Mutating a nanobody against RimM

The target is the ribosome maturation factor RimM from Boudabousia liubingyangii. The site lies in the C-terminal part of the sequence shown and includes strands, nearby loops and the acidic tail.

Target sequence: MDVIVAKVGAPVGLKGYVRLEIRTDNIRERFAKGNILRPSNPKLAPLTVKGLRKQGAKIVAAFEELDNPETAAHYRGCELLVDSDETAEPDAYYPHQLRGLKVLDLDGQEIGTVTELIFSVGQEILEIKLHSGKVVLLPFVLELVPEVDLDAQSVTVDPPAGLFELEAGEE

Starting nanobody: QVQLVESGGGLVQPGGRLRLSCAASGFTFEILIMQWYRQSPGTERELVAAINLIPDRTDYGDSVKGRFTISRDNAKTTVYLEMNSLKPEDTATYYCSALLLSGRYWGRGTQVTVSS

Here is the predicted structure of the unmutated complex.
């Protein structure tokens, strides 16, 4: 059974990125890197997820098949589908995959290390030990953790202002 | 500095009820989750209930499901634990815990004793 996970919006930039209107409550699982999403228009080719990034209130996606705005524009307004009977491992991360990853800010500066993935009340939270020694907790959501790169062994984070400037023993 | 203050503990008969409160103050960053834990002498601390403040979701330990209810105030700085149908096995020190972006914090605890 086909399930709608997103609607494709406007092209963003010159590299074929597109805005997505998300239609699922499990973004990381449904949009894991390498997942293949089928467009509602069967004349269009399936799309392979390269990555997702939150930009303000918007979700922007890169797909392997979309490398310019003209190609991306063909998908505007199209719904992206998955088979509900899909048994592929979701883009869920086991705690052991995340422990020890470098934590990078949006500028690529290493600011700490992931020490654990906490699960409570249906919410996943990264526990991060900053270089200052302070331990902080960051919800594992796209807005705050825009990228996970297991090949580079890093996560990229975008926390609220002031959080990463805390020292051990503050607050 | 972040403080969590529990209240509402006491002595109650089996089958009775109590309401615990935990007031949070001194925080700069948003509270993500508030929890109740309990611990009896000689045992490990166990999760009793948790509430995610955005969205408003709850979870409970198996031994208290259906008897306890966690809730919060409109300002999302105080959480409550309504305890019904209390049993002697519920006797413990009850601790409030809060998960904030700035870390995990604990209250000092409040004693609940269920005895005839």
């Amino acid at each position: 059974m086909d399930v709608i996970v997103a609607k494709v919006g406007a092209p963003v930039g010159l590299k074929g990125y597109v805005r997505l209107e998300i239609r699922t409550d499990n973004i990381r699982e449904r949009f894991a890197k390498g997942n293949i999403l089928r467009p509602s228009n069967p004349k269009l080719a399936p799309l392979t997820v390269k990555g997702l990034r939150k930009q303000g209130a918007k979700i922007v996606a890169a797909f392997e098949e979309l490398d310019n705005p003209e190609t991306a524009a063909h998908y505007r307004g199209c719904e992206l589908l998955v088979d509900s009977d899909e048994t592929a491992e979701p883009d869920a991360y086991y705690p052991h995959q995340l422990r020890g990853l470098k934590v990078l800010d949006l500028d690529g500066q290493e600011i700490g290390t992931v020490t654990e993935l906490i699960f409570s009340v249906g919410q996943e939270i990264l526990e991060i030990k900053l270089h200052s020694g302070k331990v902080v907790l960051l919800p594992f959501v796209l807005e705050l953790v825009p990228e996970v790169d297991l090949d580079a062994q890093s996560v990229t984070v975008d926390p609220p202002a002031g959080l990463f400037e805390l020292e051990a023993g503050e607050e | 500095q972040v403080q969590l203050v529990e209240s509402g503990g006491g002595l109650v008969q089996p089958g009775g009820r109590l309401r615990l409160s935990c007031a949070a103050s001194g925080f700069t960053f948003e509270i993500l989750i508030m929890q109740w834990y309990r611990q009896s002498p000689g045992t490990e601390r166990e999760l009793v209930a948790a509430i995610n403040l955005i969205p408003d979701r709850t979870d409970y330990g198996d031994s208290v499901k259906g008897r306890f209810t966690i809730s919060r105030d409109n300002a999302k700085t105080t959480v409550y634990l309504e305890m019904n149908s209390l049993k002697p096995e519920d006797t413990a020190t009850y601790y409030c815990s809060a998960l904030l972006l700035s870390g995990r914090y604990w209250g000092r605890g409040t004693q609940v004793t269920v005895s005839s």

All structures and outcomes here come from structure prediction, with no binding measured. Numbering runs sequentially along each chain, not by an antibody scheme. Mutations are made in the parent, the best nanobody so far, and target residues are marked as RimM's.

1. Q: What do F29S and L101A do? F29 in CDR1 rests against RimM's G162, L163 and L166, with a backbone hydrogen bond to E171. L101 in CDR3 pairs backbones with RimM's L137 and contacts L138, P139 and L163. A: The mutant is predicted to bind far worse and has no reliable placement. Shrinking both side chains probably strips away a shared hydrophobic contact.

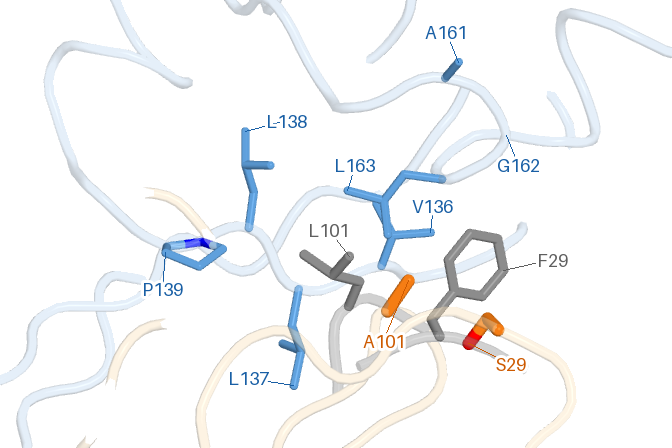
F29S and L101A, with old side chains in gray, new ones in orange and RimM residues, including L138, P139 and L163, in blue. Throughout, dashed lines are the polar contacts of just the one model drawn; the text counts only contacts that most of the models share.

2. Q: How do S102F and G103Y fare in CDR3? S102 hydrogen-bonds to RimM's E171 and has a backbone hydrogen bond to K134, while G103 grazes RimM's V135 and L137. A: The pair is predicted to be very harmful. No trustworthy pose emerges, perhaps because the rings crowd the strand and the serine hydroxyl is gone.

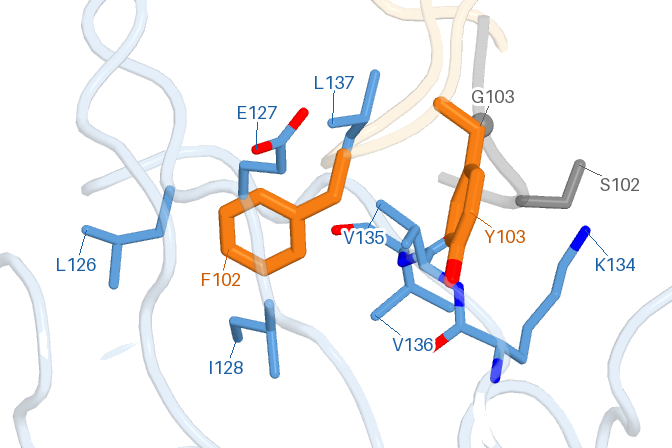
S102F and G103Y on the parent's pose, near RimM's K134, V135 and L137.

3. Q: What if L101A comes with L32F? L32 in CDR1 leans on RimM's P139, as L101 does. A: This mutant greatly underperforms in silico, and its position is uncertain. A larger ring at 32 apparently cannot replace the leucine at 101, and may do harm itself.

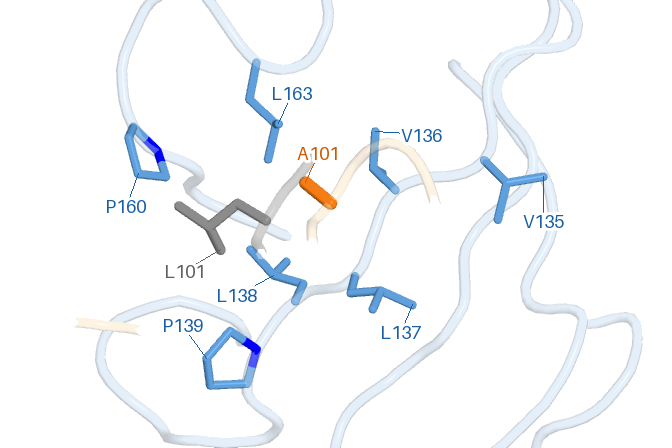
L101A on the parent's pose, near RimM's L138, P139 and L163.

4. Q: What about T58Y with S102F? T58 in CDR2 only brushes RimM's V121, whereas S102 links RimM's K134 and E171. A: Predicted binding is much worse, with no dependable pose. Phenylalanine at 102, shared with mutant 2, is a suspect, though neither mutant isolates it.

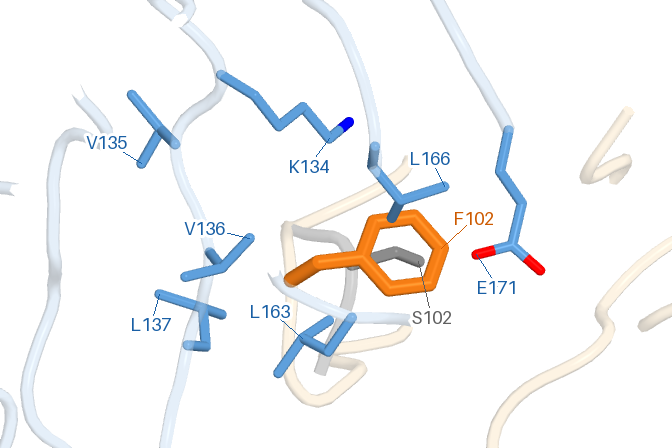
S102F on the parent's pose, near RimM's K134 and E171.

5. Q: What follows from F29D and L100T? F29 covers RimM's L163 and L166, and L100 in CDR3 skims RimM's L137. A: The mutant is predicted to bind far worse and cannot be placed reliably. Burying a charged aspartate among leucines, near an acidic tail, is probably costly.

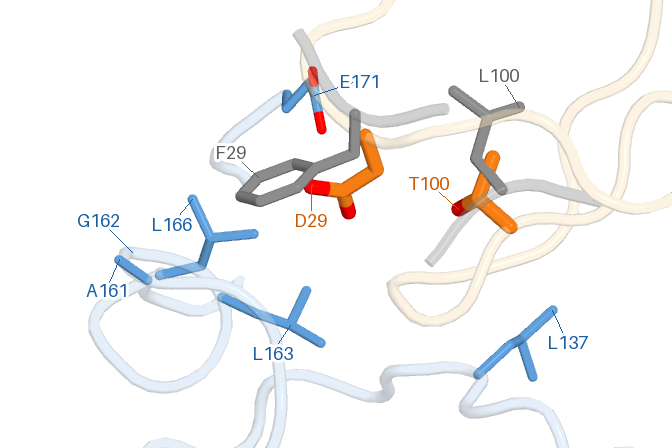
F29D and L100T on the parent's pose, near RimM's L137, L163 and L166.

6. Q: How do N52Y and G103S compare with the parent? N52 in CDR2 touches RimM's V121 and hydrogen-bonds to Q123; G103 hardly reaches RimM. A: They underperform badly in silico, leaving the new contacts unclear. Tyrosine may be too long to reproduce the small amide's hydrogen bond, or CDR3 may need glycine's flexibility.

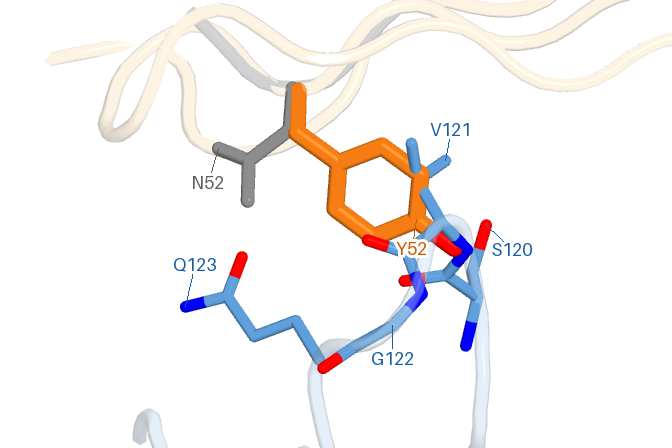
N52Y on the parent's pose, near RimM's V121 and Q123.

7. Q: What do D59L and L100K change? D59 in CDR2 lightly touches RimM's V121, as L100 does RimM's L137. A: Together they are predicted to be very harmful, and no credible complex forms. The faint original contacts do not explain this.

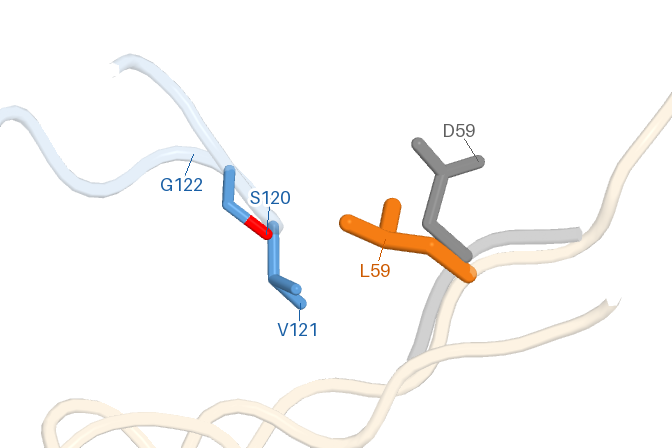
D59L on the parent's pose, near RimM's S120, V121 and G122.

8. Q: What happens with T58W and G103M? T58 sits at the edge of RimM's V121, and G103 beside RimM's V135 and L137. A: Far worse binding is predicted, without a reliable pose. Added bulk may be responsible, since a light contact need not mean spare room.

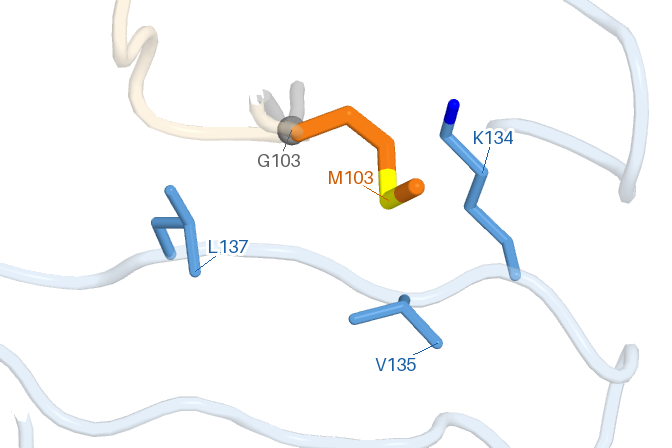
G103M on the parent's pose, near RimM's K134, V135 and L137.

9. Q: How about L101A with S102G? These neighbors make backbone hydrogen bonds to RimM's L137 and K134, and also contact its L163 and E171. A: The mutant strongly underperforms in silico, so the starting nanobody remains the parent. Its placement is doubtful. Backbone bonds remain chemically possible, but the lost side chains may be what holds the loop in position.

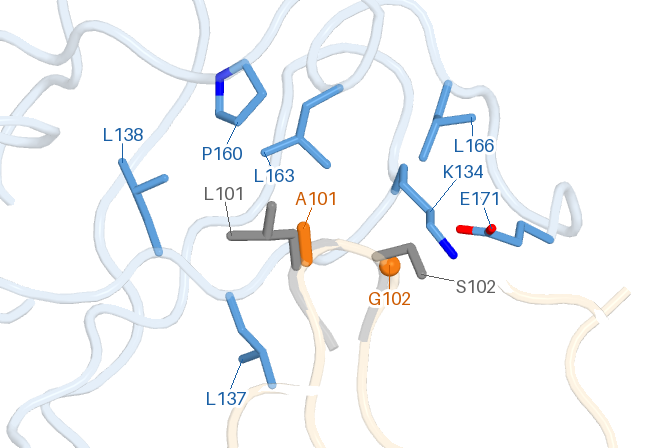
L101A and S102G on the parent's pose, near RimM's K134, L137, L163 and E171.

10. Q: What do I33T and L100S do? I33 in CDR1 lies against RimM's S120 and V121, and L100 grazes RimM's L137. A: The pair is predicted to be helpful, and this mutant becomes the parent. T33 only brushes RimM's S120, V121 and Q123, S100 still hardly meets RimM's L137, and the nanobody's D59 now settles against RimM's V121. A small shift in fit may contribute, but neither mutation can be credited alone.

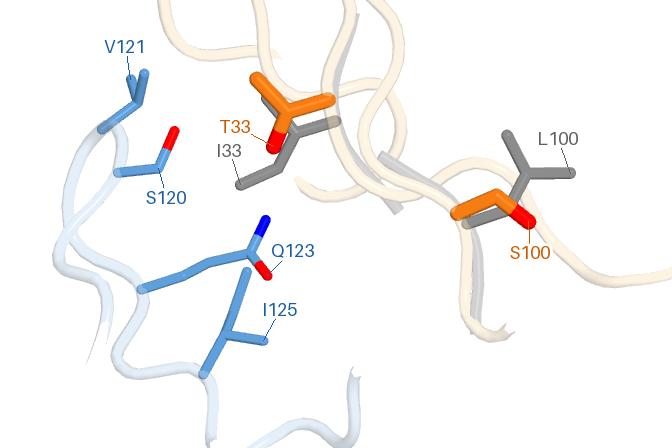
I33T and L100S, with RimM's S120, V121, Q123 and I125.

11. Q: What comes of F29H and A50P? F29 contacts RimM's G162, L163, L166 and E171, while A50 in CDR2 just reaches RimM's V121. A: The mutant is predicted to bind much worse than the new parent, and its pose is unresolved. Histidine may be too polar for the leucine patch, and proline could distort the nanobody's backbone.

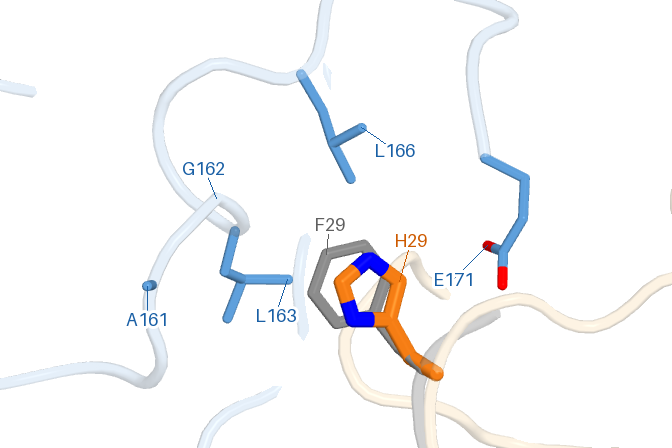
F29H on the parent's pose, near RimM's G162, L163 and L166.

12. Q: How do L32F and L101A behave in this parent? L32 now touches RimM's I125 as well as P139, and L101 keeps its earlier contacts. A: As in mutant 3, they are predicted to be very harmful, with no convincing pose. The fit around RimM's P139 seems sensitive in both backgrounds.

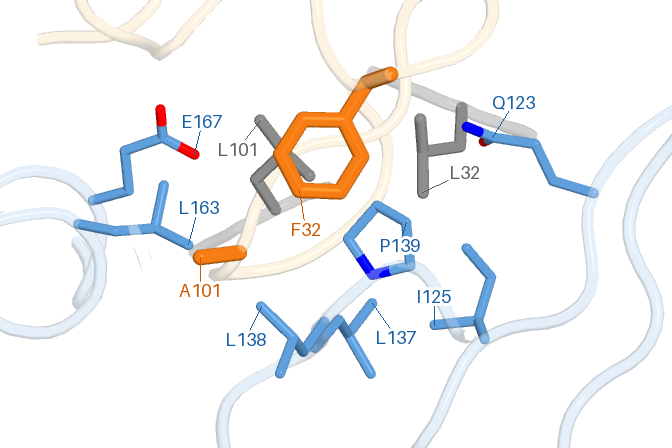
L32F and L101A, with RimM's I125, L138, P139 and L163.

13. Q: What about F29D with L101R? F29 and L101 both press on RimM's L163. A: In silico, the mutant underperforms by a wide margin and has no dependable placement. Two charged groups probably suit this hydrophobic surface poorly, since burial costs them their surrounding water.

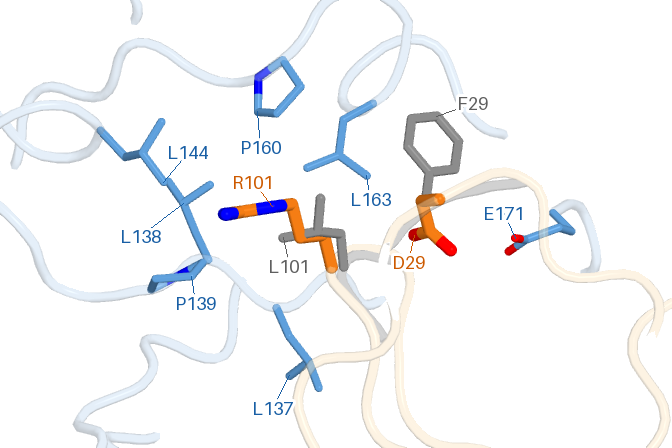
F29D and L101R on the parent's pose, near RimM's L138, P139 and L163.

14. Q: What if F29D is paired with N52I? F29 sits on RimM's L163 and L166, and N52 now both touches RimM's V121 and hydrogen-bonds to its backbone. A: Predicted binding is far worse, and the new contacts are uncertain. Isoleucine's side chain cannot hydrogen-bond, although losing the ring at 29 might suffice.

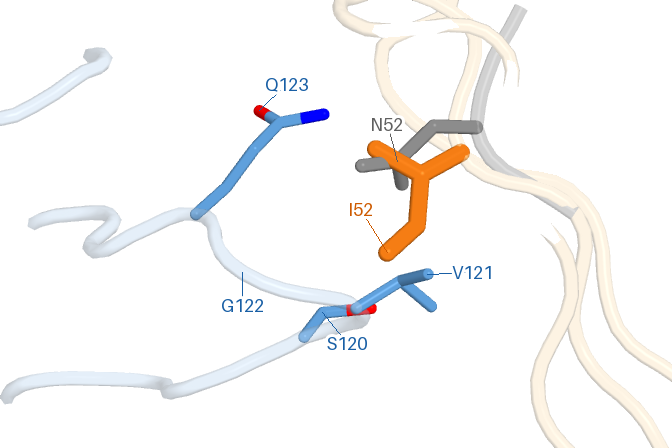
N52I on the parent's pose, near RimM's V121, G122 and Q123.

15. Q: What do T33I and S100I change? T33 skims RimM's S120, V121 and Q123, and S100 skims RimM's L137. A: This mutant outperforms the parent in silico and replaces it. I33 again rests on RimM's S120 and V121, while I100 scarcely touches RimM's L137. F29 loses its backbone hydrogen bond to RimM's E171, and D59 its packing with RimM's V121. Restored hydrophobic contact may help, but mutant 10 improves without it.

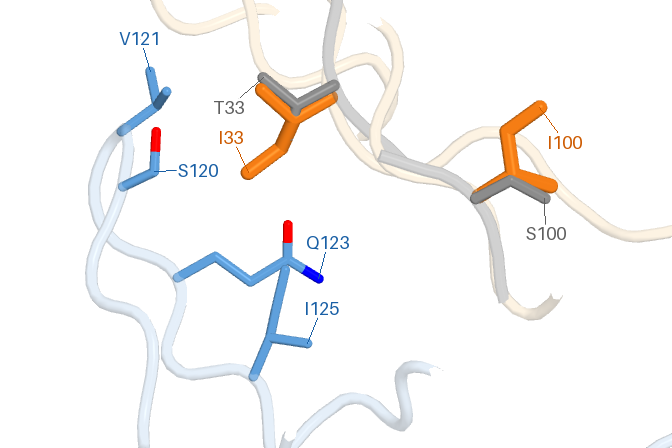
T33I and S100I, with RimM's S120, V121, Q123 and I125.

16. Q: How do I33M and S102Y fare? I33 meets RimM's S120 and V121, and S102 bonds to RimM's K134 and E171. A: They are predicted to be very harmful, so the parent stays. No reliable pose appears. As with phenylalanine, a ring at 102 may not fit, though methionine could also contribute.

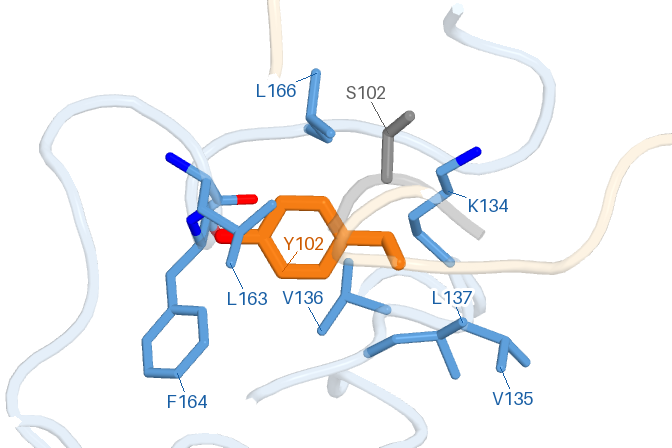
S102Y on the parent's pose, near RimM's K134, V136 and L166.

The best design overall is mutant 15: QVQLVESGGGLVQPGGRLRLSCAASGFTFEILIMQWYRQSPGTERELVAAINLIPDRTDYGDSVKGRFTISRDNAKTTVYLEMNSLKPEDTATYYCSALILSGRYWGRGTQVTVSS

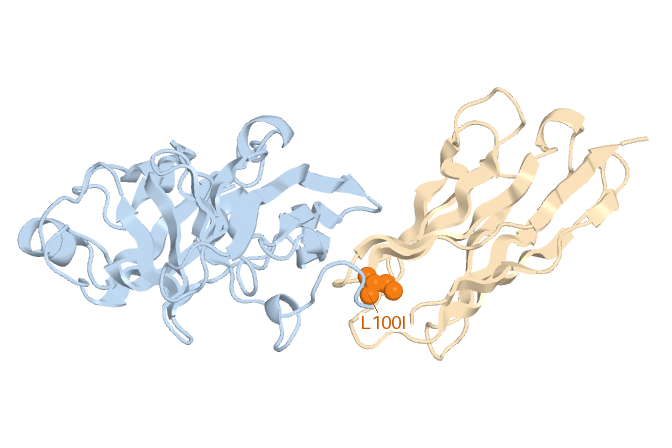
The final complex, with RimM pale blue, the nanobody pale orange and the side chain changed by L100I as orange spheres.

With position 33 back to isoleucine, L100I is the only difference from the start. It is predicted to make binding far better, with moderate confidence in the modelled interface. Its slight contact with RimM's L137 does not explain the gain; an effect on CDR3's shape is possible.

Against this target, the predictions favor hydrophobic F29 and L101 around RimM's L163, backbone pairing with RimM's L137, and a small, polar S102 by RimM's K134 and E171. The best design also keeps L32 on RimM's I125 and P139, L99 on RimM's L137, and I33 and a hydrogen-bonding N52 at RimM's V121, with isoleucine preferred over leucine at 100. The predictions disfavor small or polar residues at 29 and 101, rings at 102, and replacing G103, though each warning rests on paired mutations.